User: The target is a bacterial plasmid stabilization protein: MPYSIIYKLSAAKALREVHPADRKRIARAIEALAVTPRSPGAIQLAGGEGELRIRVGDYRIVSHIDDGTVLVLVLRIEHRVEAAPTSGARES

The starting antibody Fv is: VH: EVQLVQSGAEVKKPGSSVKVSCKASGGTVSSYIDSWVRQAPGQGLEWMGVITPGSGETNYAQKFQGRVTITADESTSTAYMELSSLRSEDTAVYYCARLQLLGNFRESWGQGTLVTVSS VL: NFMLTQPHSVSESPGKTVTISCTRSSGRIGNKWVQWYQQRPGSAPTTVIYENSDRASGVPDRFSGSIDSSSNSASLTISGLKTEDEADYYCQSEGDKDDSEVFGGGTKLTVL

Backbone model:
Amino acid sequence: MPYSIIYKLSAAKALREVHPADRKRIARAIEALAVTPRSPGAIQLAGGEGELRIRVGDYRIVSHIDDGTVLVLVLRIEHRVEAAPTSGARES
Amino acid sequence: EVQLVQSGAEVKKPGSSVKVSCKASGGTVSSYIDSWVRQAPGQGLEWMGVITPGSGETNYAQKFQGRVTITADESTSTAYMELSSLRSEDTAVYYCARLQLLGNFRESWGQGTLVTVSS
Amino acid sequence: NFMLTQPHSVSESPGKTVTISCTRSSGRIGNKWVQWYQQRPGSAPTTVIYENSDRASGVPDRFSGSIDSSSNSASLTISGLKTEDEADYYCQSEGDKDDSEVFGGGTKLTVL
Repeated sequence: MPYSIIYKLSAAKALREVHPADRKRIARAIEALAVTPRSPGAIQLAGGEGELRIRVGDYRIVSHIDDGTVLVLVLRIEHRVEAAPTSGARES
Repeated sequence: EVQLVQSGAEVKKPGSSVKVSCKASGGTVSSYIDSWVRQAPGQGLEWMGVITPGSGETNYAQKFQGRVTITADESTSTAYMELSSLRSEDTAVYYCARLQLLGNFRESWGQGTLVTVSS
Repeated sequence: NFMLTQPHSVSESPGKTVTISCTRSSGRIGNKWVQWYQQRPGSAPTTVIYENSDRASGVPDRFSGSIDSSSNSASLTISGLKTEDEADYYCQSEGDKDDSEVFGGGTKLTVL
């Protein structure tokens, strides 16, 4: 049974601002969460019922999965361009 | 392609409220945002607010904060905009618009709903 | 908390080129996407330009959009004007901080 995908407003807005080619890849990855909400490459972030993070190109998609209501909440879409030091080449 | 059909025209008295519906059909699955825009006779377009139907989060234009309520019913694929404390300046055509977040990022507009506030 | 300013009206002869400006009052025009809408009398708006310069499906290539950082403005350019191009045109963008959406005041295009 597929999960419903819903968005925080900020995540929806972030998706609108992504370059079109990257949006297509991100969109496909998010749609896949409806069938497989815990993908093989997902990383669980810190915390109790921790958020899951998946990587799509230069982006990270952070989600929360609620098995009880059968939904995936997309919390954030973050560009991997380094807050961390020294790797600015990714924007090209 | 998503098609948006809005409720019919309404005539309201000052001080009352109006609730306009916007029913979606077609298009790809969920994952969209719905915006509400109005246009007074002979005037330009004015953004009222937006909702993400799944989460129910809204963002309202400052001008309408406190008077507008935007809601959605995912089970019927219908969004609603309610404007309270109506005055004659609220006479306008009210539009819903939907941006699909997945797929082609296509925006569809409803046909518009005329709300007339007679003073 | 910003405005998009458009000329109230523009006019030009068939076959000529017109440019409709859209100047942002605060924040940088390039930080958020600009959309352009066409509205004919009695009809809902339709999108002609997404994301600064991308034409919507079915829009002739004589319609183009651009951004000018130095004047903090966006432009819609229509070349080879035809009488069917007569319409109201609106630009739209978002606030940098609150993501509020703002429309320009609109421009009535007349093809003489």

Where do they meet?

Advisor: Binder residues carry H: or L: for the heavy or light chain, target residues have no prefix, and numbering is sequential along each chain. The heavy chain reaches Tyr7 on a strand, Lys8 in a loop, and helical residues including Leu9 and Leu15. The light chain faces charged Lys13, Arg16, Glu17 and Arg23.

All structures and binding outcomes here are computed predictions, not measurements. Each trial mutates the template, the best design so far, and only an improvement replaces it.

User: Claim: the H:Ser30→Glu/L:Glu101→Asp variant is a better binder than the template. Agree or disagree?

Advisor: Disagree; it is predicted to be about equal. H:Glu30 loses a marginal contact with Ile5. The shorter L:Asp101 keeps the salt bridge to Arg16 but drops the one to Lys13, suggesting that the latter is dispensable.

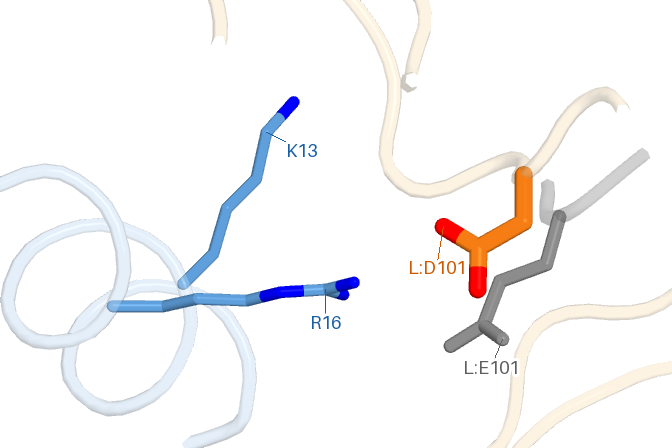
L:Glu101→Asp beside Lys13 and Arg16, with the old side chain gray, the new one orange and target residues blue. Throughout, dashed lines are the polar contacts of just the one model drawn; a bond that most other predictions lack is treated as absent in the text.

User: Does the H:Leu99→Phe/H:Leu101→Thr variant lose affinity?

Advisor: Yes, predicted affinity falls. In the template, H:Leu99 rests against Arg16, and H:Leu101 against Tyr7 and Ala12. The variant cannot be placed reliably, so crowding by phenylalanine and lost nonpolar contact with threonine are only possibilities.

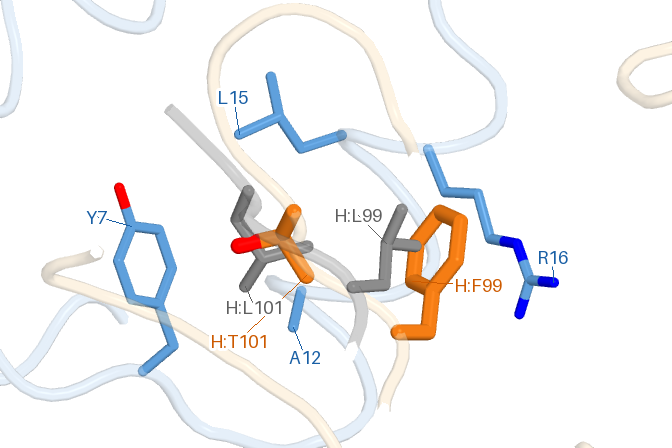
H:Leu99→Phe/H:Leu101→Thr with Tyr7, Ala12, Leu15 and Arg16.

User: I'm curious whether H:Glu57→Trp/H:Leu101→Phe/L:Asp54→Leu holds the target more firmly.

Advisor: No, far less firmly in the model. H:Glu57 normally pairs with Lys8 and hydrogen-bonds to the Leu9 backbone, H:Leu101 meets Tyr7, and L:Asp54 grazes Pro20. No dependable pose emerges, and the mutations' effects cannot be separated.

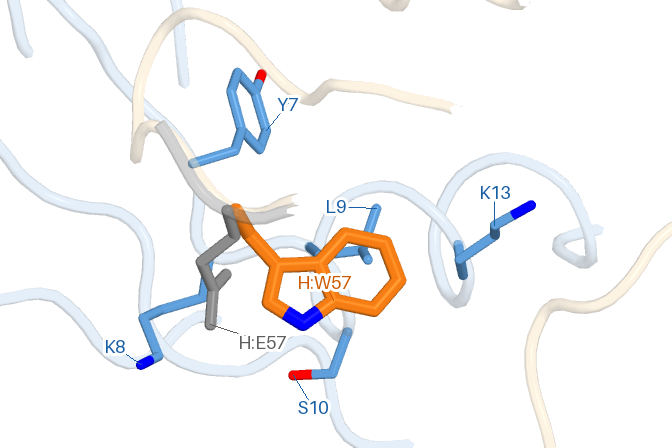
H:Glu57→Trp laid onto the template's pose, near Lys8 and Leu9.

User: Claim: H:Glu57→Ala alone improves on the template. Agree or disagree?

Advisor: Disagree; predicted binding is far worse. The variant's placement is uncertain, but alanine's methyl group can supply neither the Lys8 salt bridge nor the Leu9 hydrogen bond, which suggests the glutamate is an anchor.

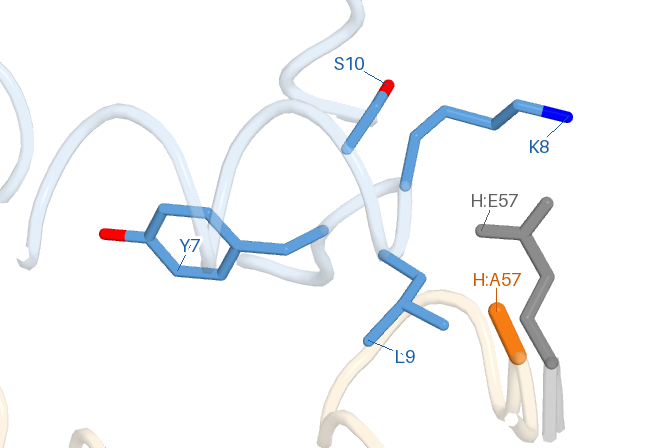
H:Glu57→Ala laid onto the template's pose, near Lys8 and Leu9.

User: Does H:Gly54→Ala lose affinity?

Advisor: Yes, a loss is predicted. The glycine only brushes Ile6, and the variant has no trustworthy pose, so contacts don't explain it. The loop may need glycine's small size or backbone freedom.

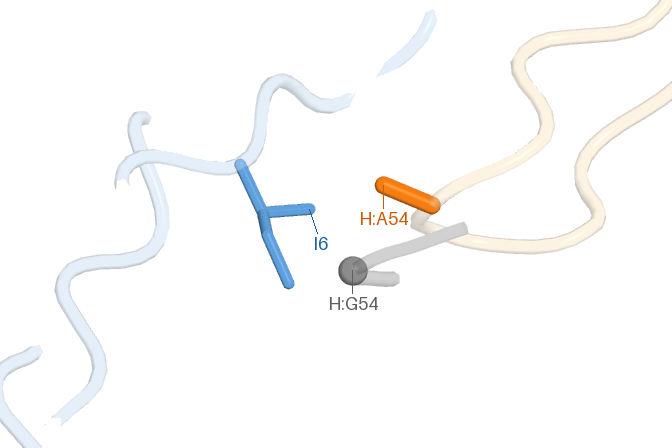
H:Gly54→Ala beside Ile6.

User: Does H:Leu102→Asn leave the target more firmly bound?

Advisor: Yes, more firmly by prediction, and it becomes the template. Leucine lies against Ala27 and Glu31, whereas asparagine skims them. H:Thr52 loses contact with Leu9, but hydrogen bonds appear between H:Ser31 and the Ile5 backbone, and between the H:Gly103 backbone and Arg23. A polar residue may suit the charged Glu31 better and let nearby loops settle.

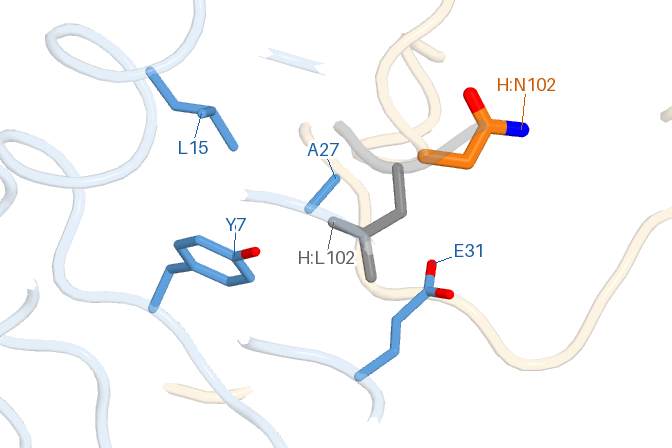
H:Leu102→Asn near Ala27 and Glu31.

User: Claim: H:Glu57→Asp/H:Phe105→Val/L:Glu101→Ile makes a better binder. Agree or disagree?

Advisor: Disagree; it is predicted to bind far worse. These mutations shorten the acid reaching Lys8, remove the ring against Leu15 and Arg23, and erase a charge paired with Lys13 and Arg16. Any could matter, and the new arrangement is unresolved.

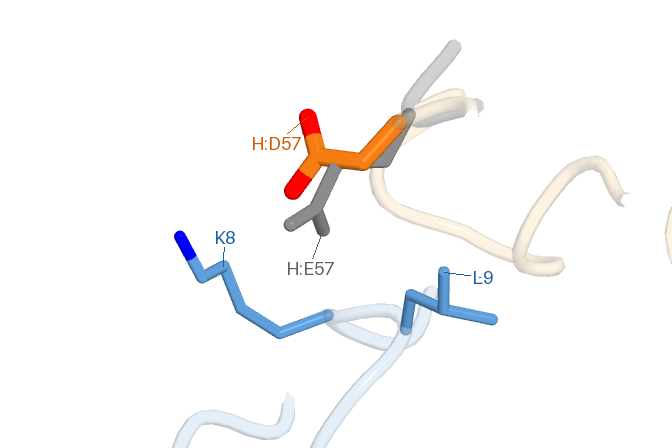
H:Glu57→Asp laid onto the template's pose, beside Lys8 and Leu9.

User: Does L:Glu94→Leu/L:Glu101→Asp lose affinity?

Advisor: No, it gains a great deal of predicted affinity and becomes the template. L:Glu94 forms salt bridges with Lys13 and Arg16 but sits near the like-charged Glu17. Leucine nestles against all three, while L:Asp101 retains the Arg16 bridge. Relieving repulsion while covering the carbon portions of these side chains plausibly helps, though the leucine is not tested alone.

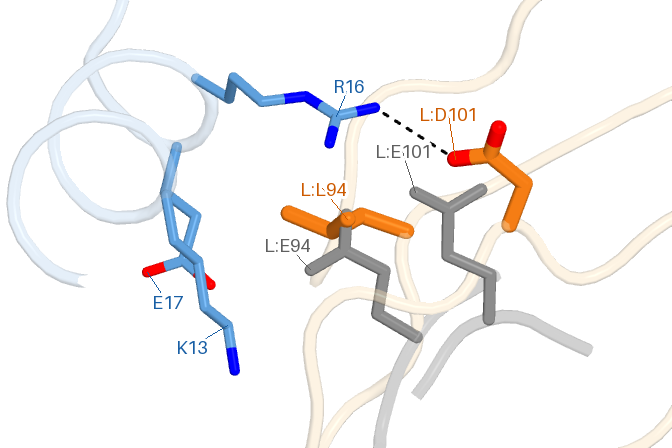
L:Glu94→Leu/L:Glu101→Asp with Lys13, Arg16 and Glu17.

User: I wonder whether H:Ser30→Arg gives a firmer hold.

Advisor: No, the modelled hold is about as firm. Serine has no consistent partner in this template, and arginine only grazes Pro2, Tyr3, Glu31 and Ala34, apparently too lightly to matter.

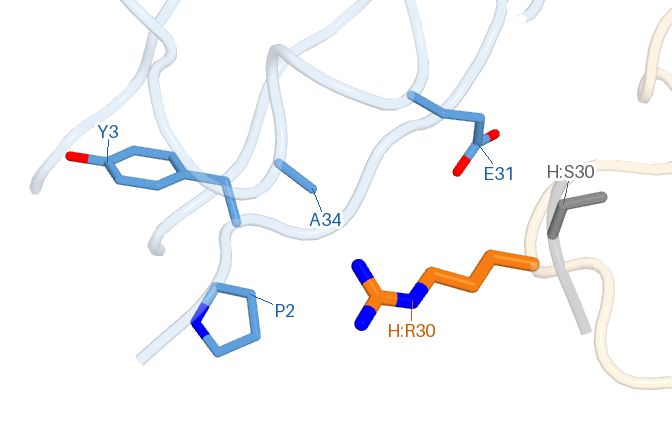
H:Ser30→Arg with Pro2, Tyr3, Glu31 and Ala34.

User: Claim: H:Thr52→Ser/H:Ser55→Phe/L:Asp99→Asn beats the template. Agree or disagree?

Advisor: Agree, it is predicted to bind better, and all three mutations carry forward. H:Phe55 trades serine's hydrogen bond to the Tyr7 backbone for nonpolar contact with Leu73. H:Ser52 now bonds to that backbone while staying against Leu9. Where L:Asp99 simply rests on Leu9, neutral asparagine, which can both donate and accept hydrogen bonds, links to Arg16 and the backbones of Leu9 and Lys13. H:Ser30 also settles against Ser4 and Ile5. The credit belongs to the combination.

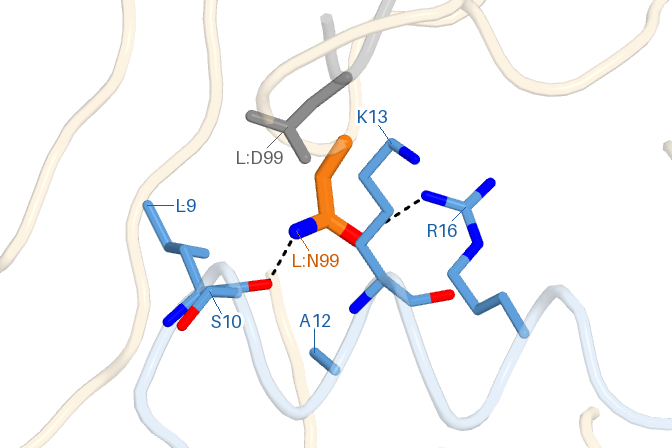
L:Asp99→Asn among Leu9, Ala12, Lys13 and Arg16.

User: Does L:Asp98→Gly lose affinity?

Advisor: No, computed affinity is preserved. Either residue hardly reaches Lys13, and losing the hydrogen bond between the L:Asp96 backbone and Lys13 seems to cost little.

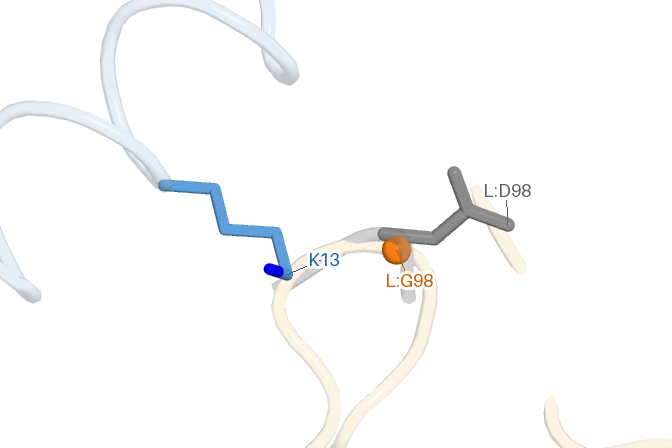
L:Asp98→Gly beside Lys13.

User: Is the target bound more firmly with H:Leu101→Gly/L:Asp96→Asn?

Advisor: No, far less firmly in the prediction. Glycine gives up most of leucine's contact with Tyr7, and L:Asn96 loses the backbone hydrogen bond to Lys13. The binder shifts, and H:Ser30 leaves Ser4 and Ile5. Since the preceding trial tolerates losing that Lys13 bond, the missing leucine is the likelier cause, though unproven.

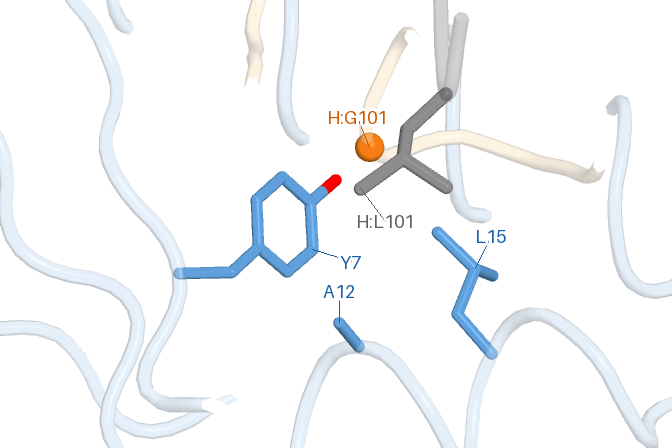
H:Leu101→Gly with Tyr7, Ala12 and Leu15.

User: Claim: H:Phe55→Tyr improves binding. Agree or disagree?

Advisor: Disagree; the predictions are about equal, so phenylalanine stays. Both rings lie against Leu73, and the hydroxyl appears to add nothing.

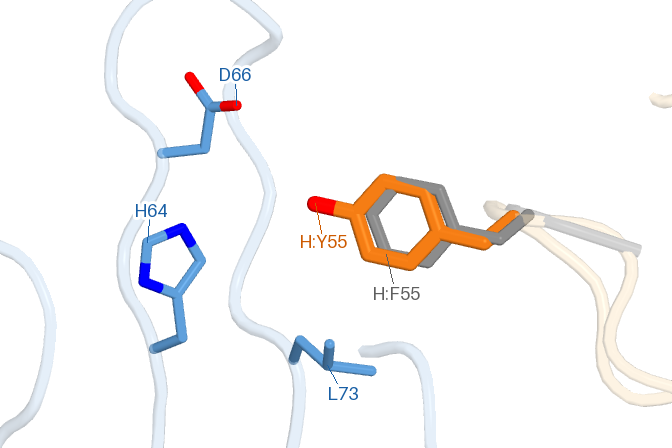
H:Phe55→Tyr with His64, Asp66 and Leu73.

User: Does H:Glu57→Leu lose affinity?

Advisor: Yes, the predicted loss is large. The binder adopts a different pose, with leucine against Glu17, Val18 and His19 instead of Lys8 and Leu9. Nonpolar bulk apparently cannot replace glutamate's salt bridge and hydrogen bond.

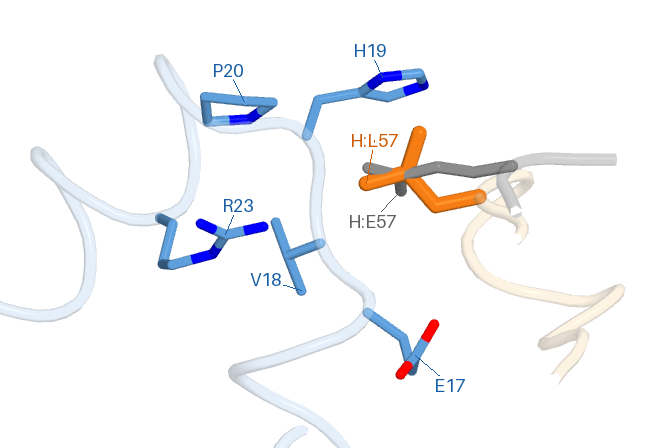
H:Glu57→Leu near Glu17, Val18 and His19, with the template laid onto the new pose.

User: I'm curious whether H:Gly103→Tyr binds more firmly.

Advisor: No, about as firmly in the model. Glycine skims Lys24 and Ala27, while tyrosine leans on Arg28. An added contact need not bring a net benefit.

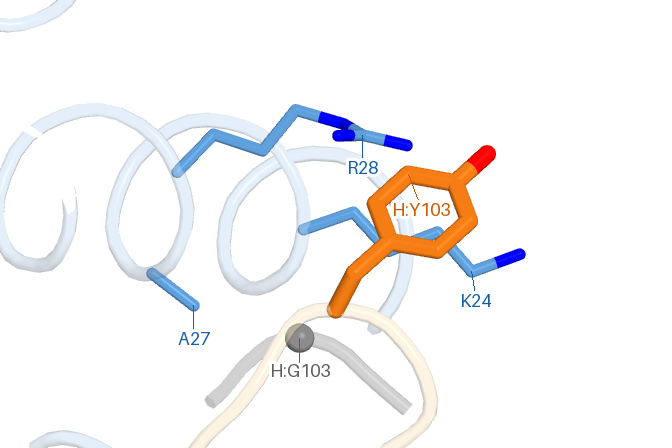
H:Gly103→Tyr with Lys24, Ala27 and Arg28.

User: Claim: H:Tyr32→Leu/H:Phe105→Ala/L:Asn99→Asp is a better binder. Agree or disagree?

Advisor: Disagree; it is expected to bind worse. H:Leu32 reaches Tyr7, Ala12 and Leu15, where tyrosine has no stable partner. However, H:Ala105 loses Leu15 and scarcely meets Arg23, and L:Asp99 gives up asparagine's hydrogen bonds. Those losses probably outweigh the gain.

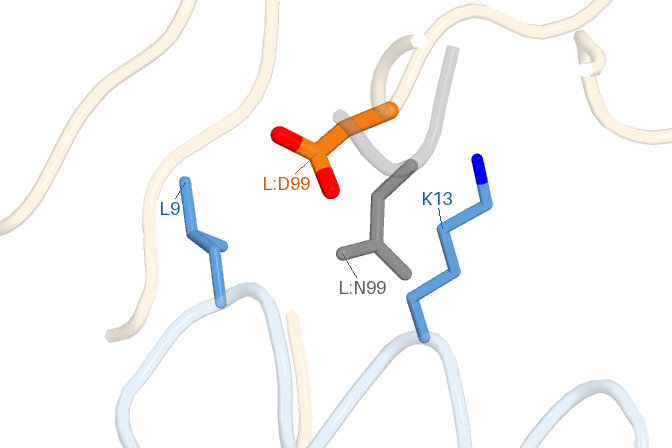
L:Asn99→Asp near Leu9 and Lys13, with the template laid onto the new pose.

User: Does H:Ser52→Ile/H:Asn59→Trp/L:Leu94→Gln lose affinity?

Advisor: Yes, modelled affinity drops. H:Ile52 touches Tyr7 and Leu9 but lacks the hydroxyl that bonds to the Tyr7 backbone. H:Trp59 keeps little of asparagine's contact with Leu9, and H:Ser30 leaves the strand. L:Gln94 hydrogen-bonds to Arg16 and Glu17, which leucine covers, but that seems insufficient compensation.

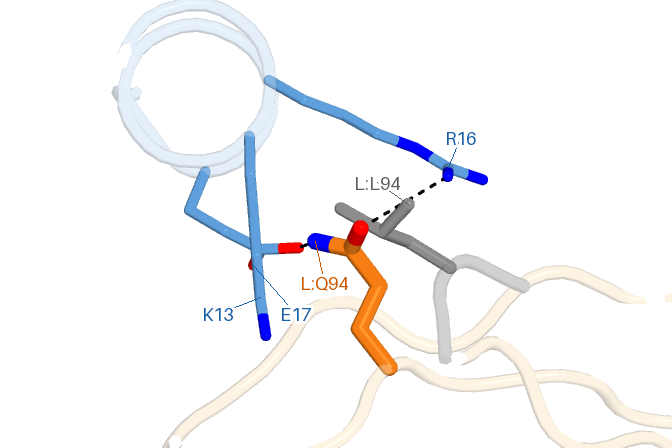
L:Leu94→Gln with Lys13, Arg16 and Glu17.

User: Does H:Ser30→Arg/H:Phe105→Ala/L:Gly95→Asp hold the target more firmly?

Advisor: No, less firmly by prediction. H:Arg30 keeps Ser4 but loses Ile5, including a hydrogen bond that serine lacks in the earlier arginine trial. H:Ala105 again uncovers Leu15 and most of the Arg23 contact, while either residue at L:95 only brushes Lys13. Both heavy-chain mutations are plausible causes.

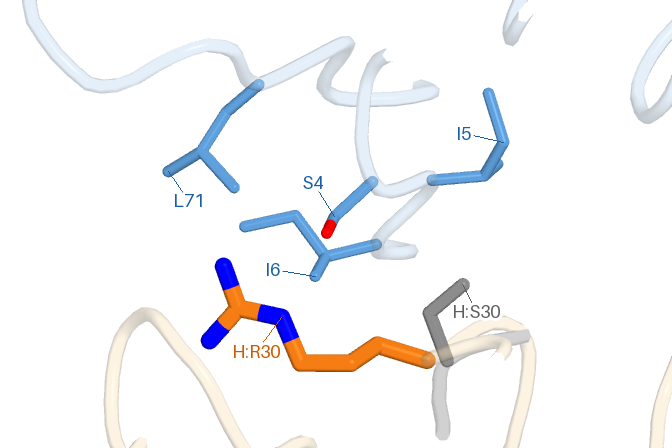
H:Ser30→Arg with Ser4, Ile5, Ile6 and Leu71.

User: Which design is best overall?

Advisor: The one carrying H:Thr52→Ser/H:Ser55→Phe/H:Leu102→Asn/L:Glu94→Leu/L:Asp99→Asn/L:Glu101→Asp. It is predicted to bind far better than the start, with a confidently modelled interface.

Its sequence is: VH: EVQLVQSGAEVKKPGSSVKVSCKASGGTVSSYIDSWVRQAPGQGLEWMGVISPGFGETNYAQKFQGRVTITADESTSTAYMELSSLRSEDTAVYYCARLQLNGNFRESWGQGTLVTVSS VL: NFMLTQPHSVSESPGKTVTISCTRSSGRIGNKWVQWYQQRPGSAPTTVIYENSDRASGVPDRFSGSIDSSSNSASLTISGLKTEDEADYYCQSLGDKDNSDVFGGGTKLTVL

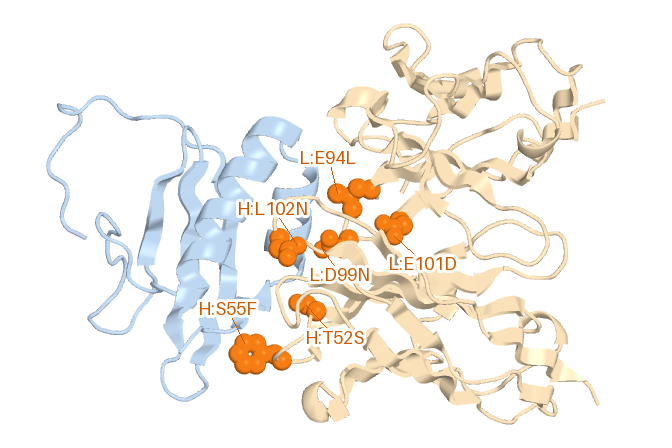
The whole final complex, with the target pale blue, the binder pale orange and side chains that differ from the start as orange spheres.

User: What does this target want from a binder?

Advisor: Most clearly, the predictions favor glutamate at H:57, pairing with Lys8 and bonding to the Leu9 backbone. Along the neighboring strand, they favor small hydroxyl side chains at H:30 and H:52 for the Ile5 and Tyr7 backbones. The preferred design also has an aromatic ring at H:55 against Leu73, leucine at H:101 against Tyr7, phenylalanine at H:105 against Leu15 and Arg23, and polar asparagine at H:102 near Glu31.

On the charged helix, they favor a mixture over clustered acids: leucine at L:94, a neutral amide at L:99 and an acid at L:101 for Arg16.

They argue against replacing H:Glu57 or enlarging H:Gly54. Shrinking H:Leu101 or H:Phe105 also looks unfavorable, though that evidence, like most of these preferences, comes from combined mutations.